# Designing a nanobody against a bacterial PH domain-containing protein

Target, a bacterial PH domain-containing protein: MSDLRHPDLEIYIKSRSSEQVIQWLEQVCDSVQVLTQTATSCELELEFCDQYTSASLQQKVSGKAWSSLWFKSNPTPWDTDLDCALLASEQMATQIRCIKAGWEDNQENDESGEQWWRVEDNEKQLIDWKG

Starting nanobody, numbered sequentially along the chain: QVQLQESGGGLVQPGGSLRLSCAASGSISSIFFMGWYRQPPGKQREWVATIFRNGNTLYADSVKGRFAISRDNAKNTVYLQMNDLKPEDTAVYYCNAMTIGSQSWGQGTQVTVSS

Folding the sequences together gives this model.
């Protein structure tokens, strides 16, 4: 059996426009509907095998080079952020980052040393990043 | 659970063609997408191509324009047509299928392109 499935997923995508990320989603999803769109934000409804989730796509996070893509629930093929990041990095041909789960309820540990997976070229590496 | 069986590998001269096949069985209705990876000698496994439920395809830059992935739903089989083969295409080719929380892999088929 697979590991515990995350209730939502979030990945950070290097150097891809909203249009490029949406084009990738149109490949992976059975349908994609843009619900609202601003210069830096898209709210989406995505279909995976007759199940739906809302998603938020934000541009220019962590400076100019990063987008965030947040699946607000998880009907996706992926159990974890890392599973999603590995395939997204291959298919969009760019670096993807996602937070490594490691601090359950300890919000007092707010040092800038949060651990993230850096995923590129089918390789993963733990890094410190401020997201 | 999904089982995958590859066939079609072999020895071919540069510039030649091969078609790989990957037959899927088991819980095939749960497949989100299928694809091909390859592992060249002494190198890490690398992605080659993917075909999605809606029929859309994506390719790695190194094979774009030379390889074509396709699917025959009646046979539950995915194909990789490889044209204009080069020595650097020499690798073990693996079929894979993505289901909820799981990737299934075939055992691999050897493709050798010798000059």

The structures and binding effects described here, however plausible, were computed and not measured.

## 1. F33G and T50L

The first mutant carried F33G and T50L, and the predicted verdict was a large loss. In the starting design, which served as the template, F33 of CDR1 lay against target L87, while T50 of CDR2 only grazed target Q91. The mutant could not be placed reliably on the target. Glycine removed a hydrophobic ring and leucine added bulk, and either could have been responsible.

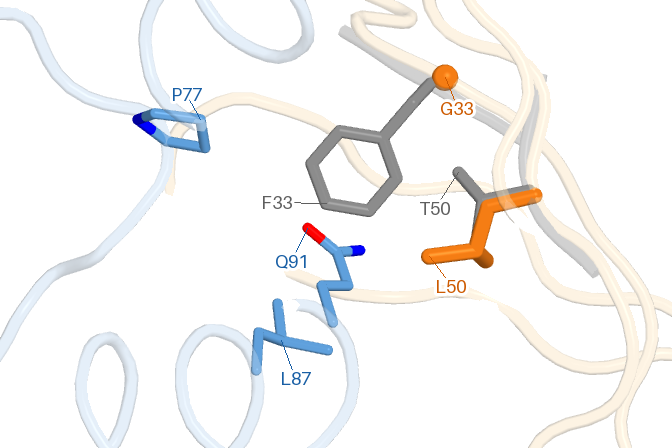
F33G and T50L overlaid on the template pose near P77, L87 and Q91, with old side chains gray, new ones orange and target residues blue. These views use one predicted model apiece and draw its polar contacts as dashes; the text counts only contacts that most of the models share.

## 2. F32L and R53Y

For the binder carrying F32L and R53Y, predicted association was strongly disfavored relative to the template. F32 of CDR1 had nestled against target F48, C49, T76 and P77, and R53 of CDR2 had formed a salt bridge with target D30 and touched C49. No dependable binding mode emerged. An aromatic ring and a charge pair had been removed together, so their costs could not be separated.

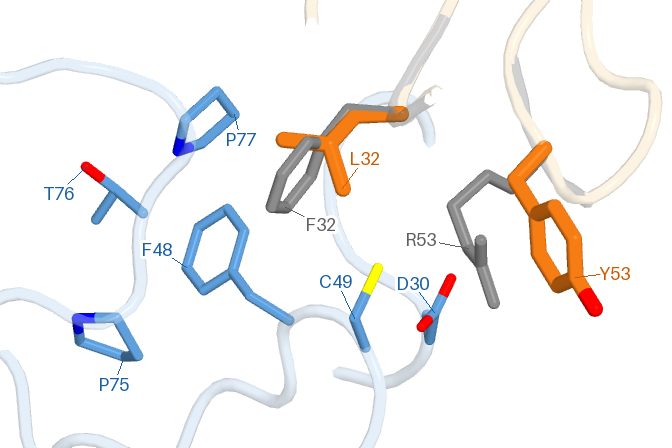
F32L and R53Y overlaid on the template pose beside target D30, F48, C49 and P77.

## 3. R53Q and T99Y

The computed outcome of R53Q and T99Y was a severe loss of target engagement, and the complex became uncertain. Glutamine could not reproduce the charge pairing with target D30. Meanwhile, tyrosine put a large ring in CDR3 where T99 had only brushed target P77, so crowding was also possible.

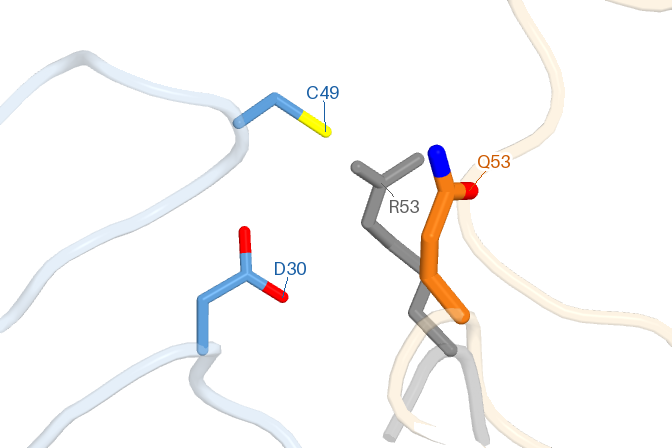
R53Q beside target D30 and C49.

## 4. F32Q

The F32Q mutation badly compromised predicted affinity, leaving no well-defined complex. Here a single change was enough. The largely nonpolar patch formed by target F48, C49, T76 and P77 presumably suited a flat hydrophobic ring far better than a flexible polar amide.

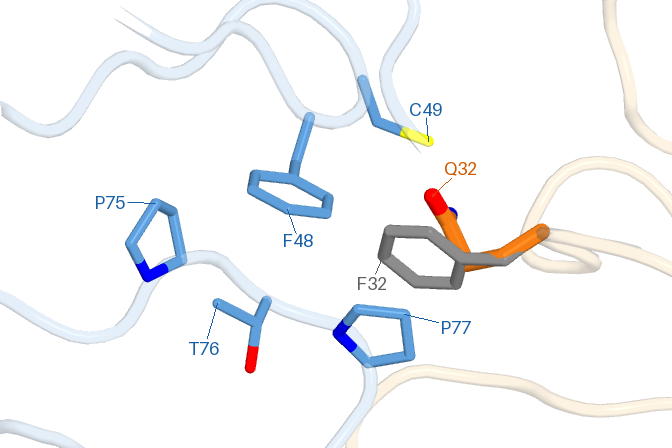
F32Q overlaid on the template pose among target F48, C49, T76 and P77.

## 5. F33L and T50I

According to the model, F33L with T50I likely diminished binding greatly. No reliable placement was found, although leucine kept a hydrophobic group at the position facing target L87. As in the first mutant, the ring at 33 and the hydroxyl at 50 disappeared together, leaving the cause unresolved.

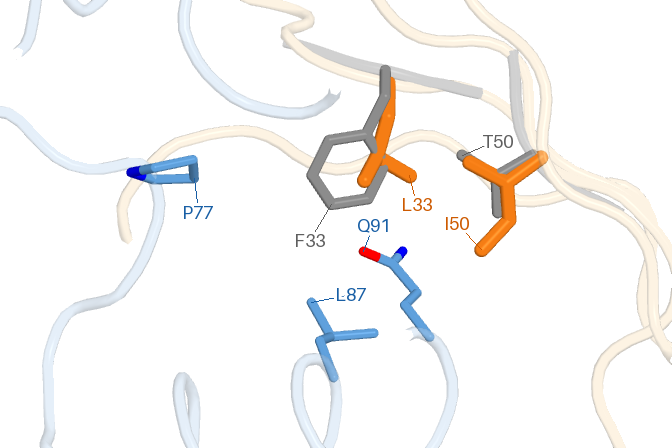
F33L and T50I overlaid on the template pose near target P77, L87 and Q91.

## 6. N54K and I100R

With N54K and I100R, affinity was expected to increase, and this mutant became the template. In CDR2, N54 had hydrogen-bonded to the backbone of target E26. Lysine kept that bond, added another to the backbone of C29 and rested against D30. In CDR3, I100 had made only glancing contact with target R5, T76 and P77. Arginine hydrogen-bonded to the P75 backbone and lay against R5, despite their like charges. Both long side chains could donate hydrogen bonds to backbone carbonyls, which may explain the gain, but neither was tested alone.

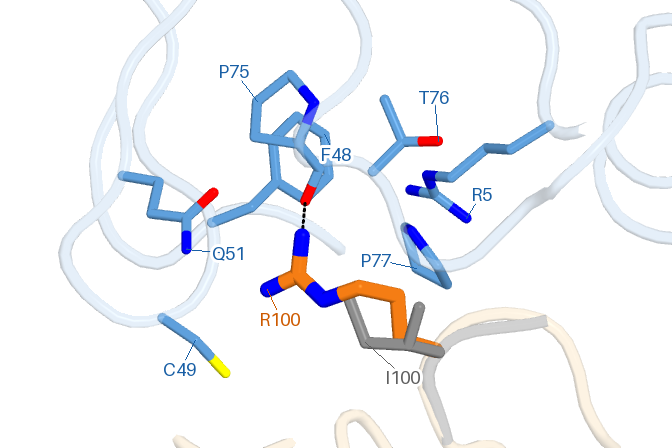
I100R near target R5, P75, T76 and P77.

## 7. F52L

The next mutant carried F52L, and the predicted verdict was a heavy loss. F52 of CDR2 had lain against target Q27 and V28, whereas the leucine mutant had no trustworthy binding mode. Hydrophobicity alone was apparently insufficient, and the branched shape of leucine may have fitted poorly against this helix.

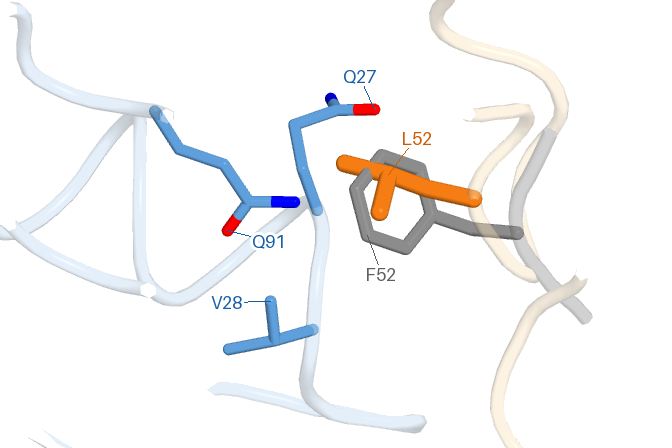
F52L beside target Q27, V28 and Q91.

## 8. S102R

For the binder carrying S102R, predicted association was on par with the template, which was retained. Neither serine nor arginine made a persistent target contact from this CDR3 position, which probably explains the indifference. Binder F33 gained a contact with target P77, without evident benefit.

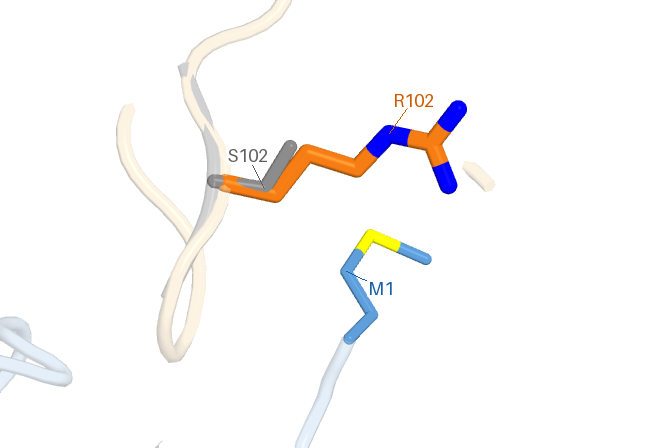
S102R shown with target M1.

## 9. M98F

The computed outcome of M98F was a loss of target engagement. M98 of CDR3 had rested on target P77, but phenylalanine lay against L87 instead. Binder F33 now touched P77 and T50 hydrogen-bonded to target Q91, while N56 lost its packing against target Q27. Flexible methionine seemed to suit this spot better than a rigid ring that rearranged the surrounding contacts.

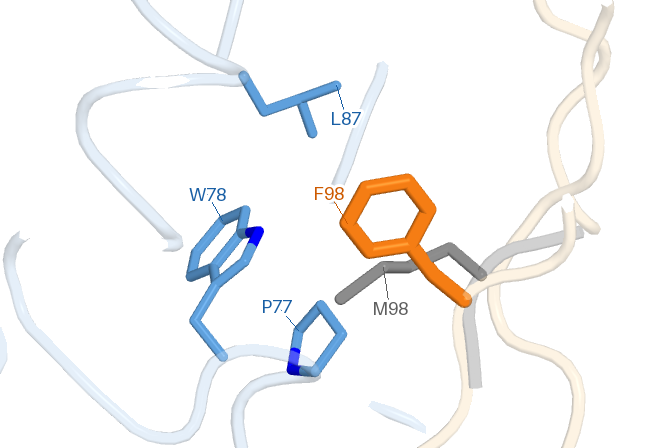
M98F near target P77, W78 and L87.

## 10. K54D and Q103W

The K54D and Q103W mutations severely compromised predicted affinity, and no credible complex remained. Aspartate could not donate the hydrogen bonds that lysine had made to the backbone of target E26 and C29, and it brought negative charge near D30. Repulsion was plausible, but tryptophan also added considerable bulk where Q103 of CDR3 had just skimmed target L87.

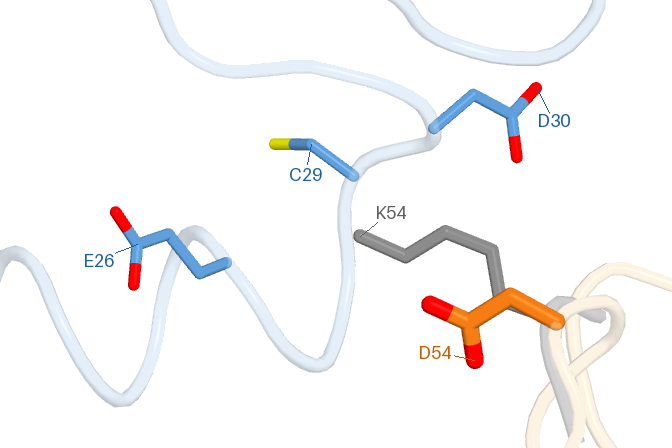
K54D overlaid on the template pose near target E26, C29 and D30.

## 11. F52S and R53Y

In the model, F52S with R53Y likely enhanced binding, and the pair entered the template. Serine kept the contact with target Q27 but not V28, and tyrosine gave up the salt bridge, scarcely reaching target D30. Binder K54 lost both hydrogen bonds to the target backbone, and N56 lost its bond to Q27.

In exchange, binder F33 reached target V28, while T50 settled against Q27 and hydrogen-bonded to Q91. A small residue at 52 may have let these neighbors approach the target helix more closely.

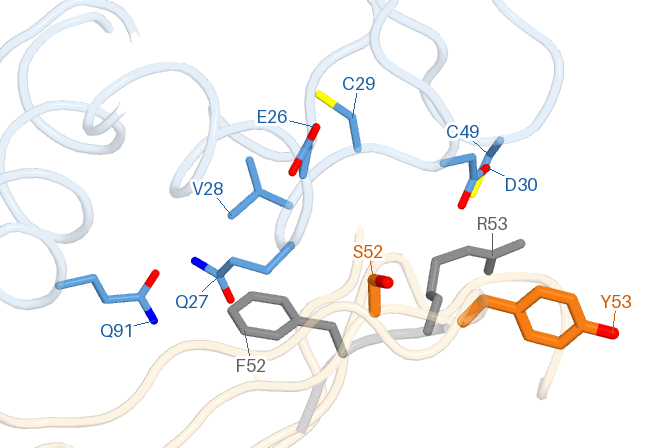
F52S and R53Y near target Q27, V28, D30 and C49.

## 12. F33Y

With F33Y, affinity was expected to fall sharply. Phenylalanine had touched target V28 and L87. Tyrosine kept V28, hydrogen-bonded to its backbone and reached P77, but left L87. Binder S52, N56 and L58 also lost packing against target Q27, E26 and Q23, respectively. Accommodating the hydroxyl in a hydrophobic site apparently cost more than the new bond returned.

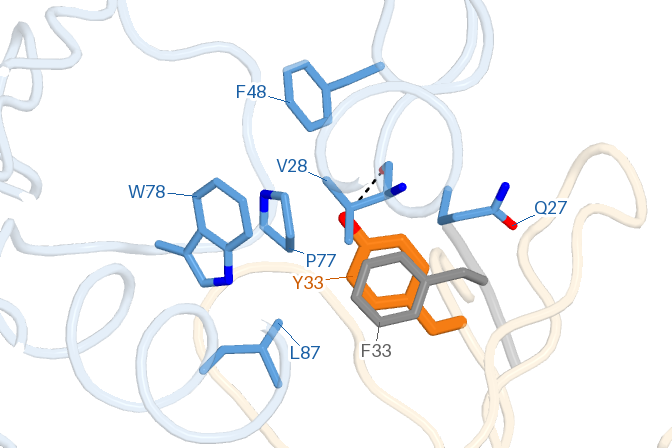
F33Y among target V28, P77 and L87.

## 13. F32Y and T50H

This mutant combined F32Y and T50H, and the predicted verdict was a large loss. Tyrosine preserved the contacts of F32 and added a hydrogen bond to the backbone of target P75. Histidine kept the bond to target Q91 and traded packing against Q27 for a bond to its backbone. Binder F33 gained target P77, but S52, N56 and L58 lost the same helix contacts as with F33Y. One or both larger side chains may have nudged CDR2 away from the target.

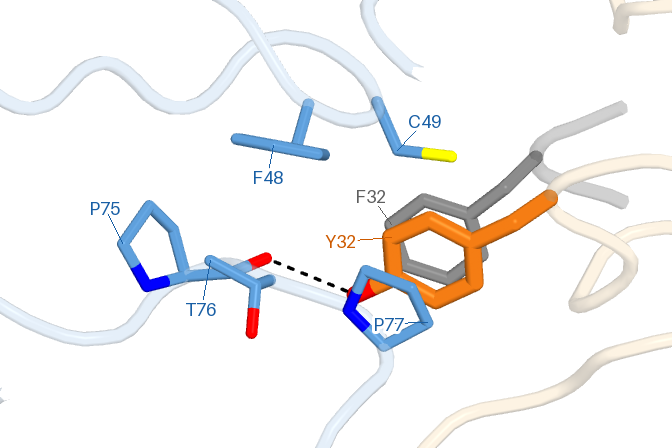
F32Y among target F48, C49, P75, T76 and P77.

## 14. Y53R

For the binder carrying Y53R, predicted association was favored over the template, which it replaced. Where tyrosine had hardly reached target D30, arginine restored the salt bridge and lay against D30 and C49. Binder K54 also gained a salt bridge with target E47. Positive charge evidently suited this acidic strand region.

The reversion also clarified mutant 11. The new template differed from mutant 6 only by F52S, so the serine accounted for that earlier gain, in spite of the tyrosine.

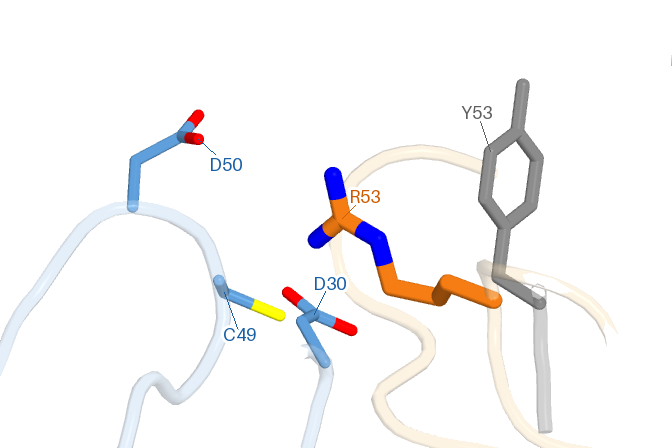
Y53R near target D30, C49 and D50.

## 15. L58V and G101R

The computed outcome of L58V and G101R was a severe loss of engagement, with no reliable complex. L58 of CDR2 had spanned target Q23, W24 and Q27, and the backbone of G101 in CDR3 had hydrogen-bonded to that of target P77. Valine may have been too short, or arginine may have disturbed a close backbone approach that glycine allowed.

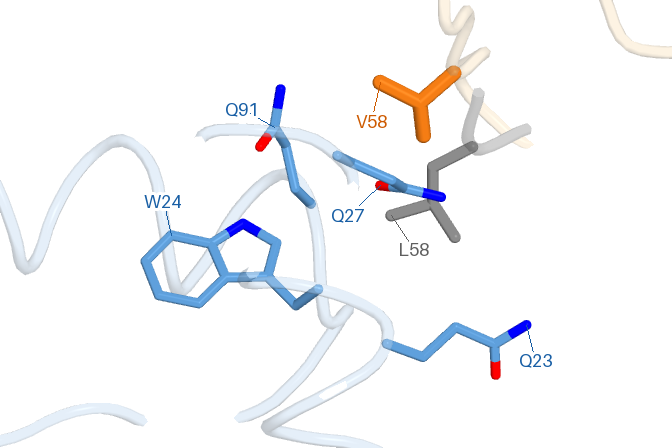
L58V near target Q23, W24 and Q27.

## 16. S52L and L58I

The S52L and L58I mutations greatly compromised predicted affinity, and the binder could not be positioned with any certainty. Both original residues had touched target Q27. Leucine at 52 had already fared badly alone, making it a likely contributor. Isoleucine branches closer to the backbone than leucine and might also have fitted poorly against target Q23 and W24.

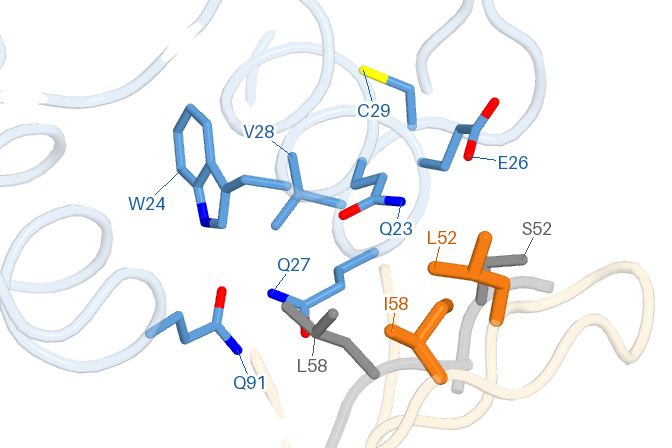
S52L and L58I near target Q23, W24, Q27 and V28.

## 17. N56G and L58F

By the model's account, N56G with L58F likely diminished binding greatly, and the binder shifted on the target. N56 of CDR2 had lain against target E26 and hydrogen-bonded to its backbone, whereas glycine only brushed Q27. Phenylalanine kept target W24 and Q27 but exchanged Q23 for Q91.

Binder S52 and R100 gained bonds to the backbone of target Q27 and F48, respectively, and M98 reached L87. However, binder F32 lost target T76, and in the framework Y37 lost its hydrogen bond to E90 and W47 its contact with Q91. Either mutation could have caused the shift.

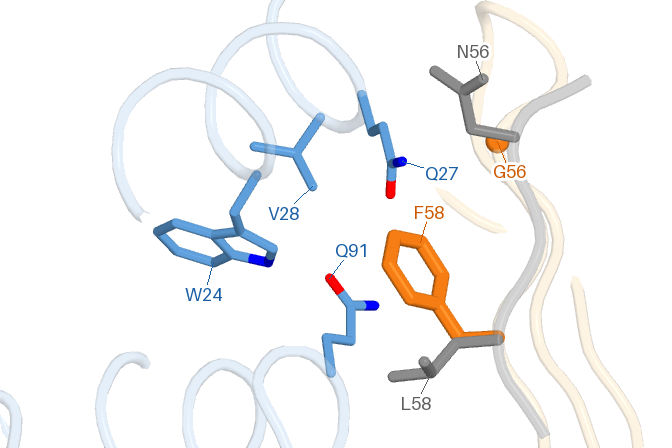
L58F and N56G near target W24, Q27 and Q91, with the template laid onto the new pose.

## 18. K54M

With K54M, affinity was expected to stay about the same, and the template kept its lysine. Methionine still lay against target D30, although the salt bridge to E47 vanished, as did the bond between binder Y37 and target E90. A long side chain therefore seemed sufficient here without the charge.

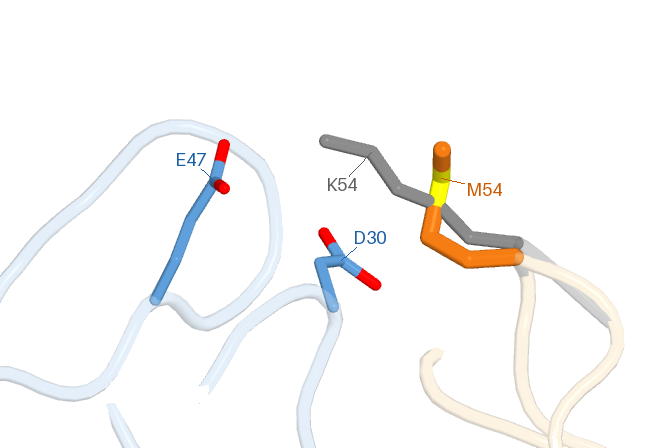
K54M beside target D30 and E47.

## What the target wanted

The best design was mutant 14, which carried F52S, N54K and I100R. Its complex was modelled with confidence, and its predicted binding was far better than that of the starting nanobody.

Final sequence: QVQLQESGGGLVQPGGSLRLSCAASGSISSIFFMGWYRQPPGKQREWVATISRKGNTLYADSVKGRFAISRDNAKNTVYLQMNDLKPEDTAVYYCNAMTRGSQSWGQGTQVTVSS

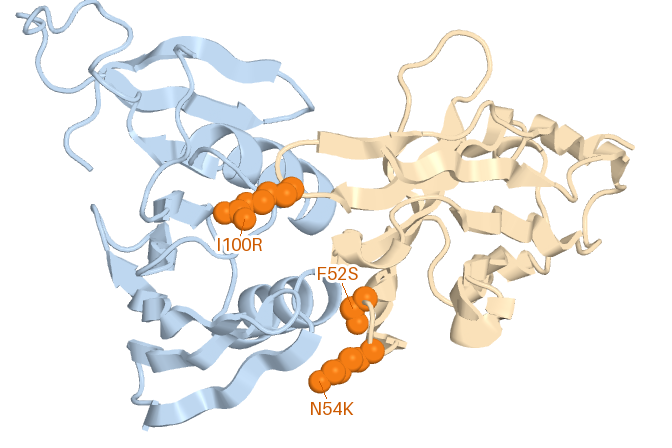
The final complex, with the target pale blue, the binder pale orange and side chains that differ from the start as orange spheres.

In CDR1, the predictions favored phenylalanine at both 32 and 33, the first against target F48, C49, T76 and P77 and the second against V28 and L87. In CDR2, they favored a small serine at 52 beside target Q27, arginine at 53 to pair with D30, and a long residue at 54, either lysine or methionine. Binder T50, N56 and L58 completed the contacts with the target helices, although they were only ever changed alongside other residues.

In CDR3, flexible M98 and the backbone of G101 held target P77, and R100 lay against target R5, while position 102 appeared to matter little. Framework Y37 and W47 met target E90 and Q91.

The clearest changes to avoid were glutamine at 32, tyrosine at 33, leucine at 52 and phenylalanine at 98. Negative charge at 54 and larger residues at 50 were also suspect, though never tested alone. Overall, the predictions favored a close fit along the target helix over extra hydrogen bonds gained at the expense of that fit.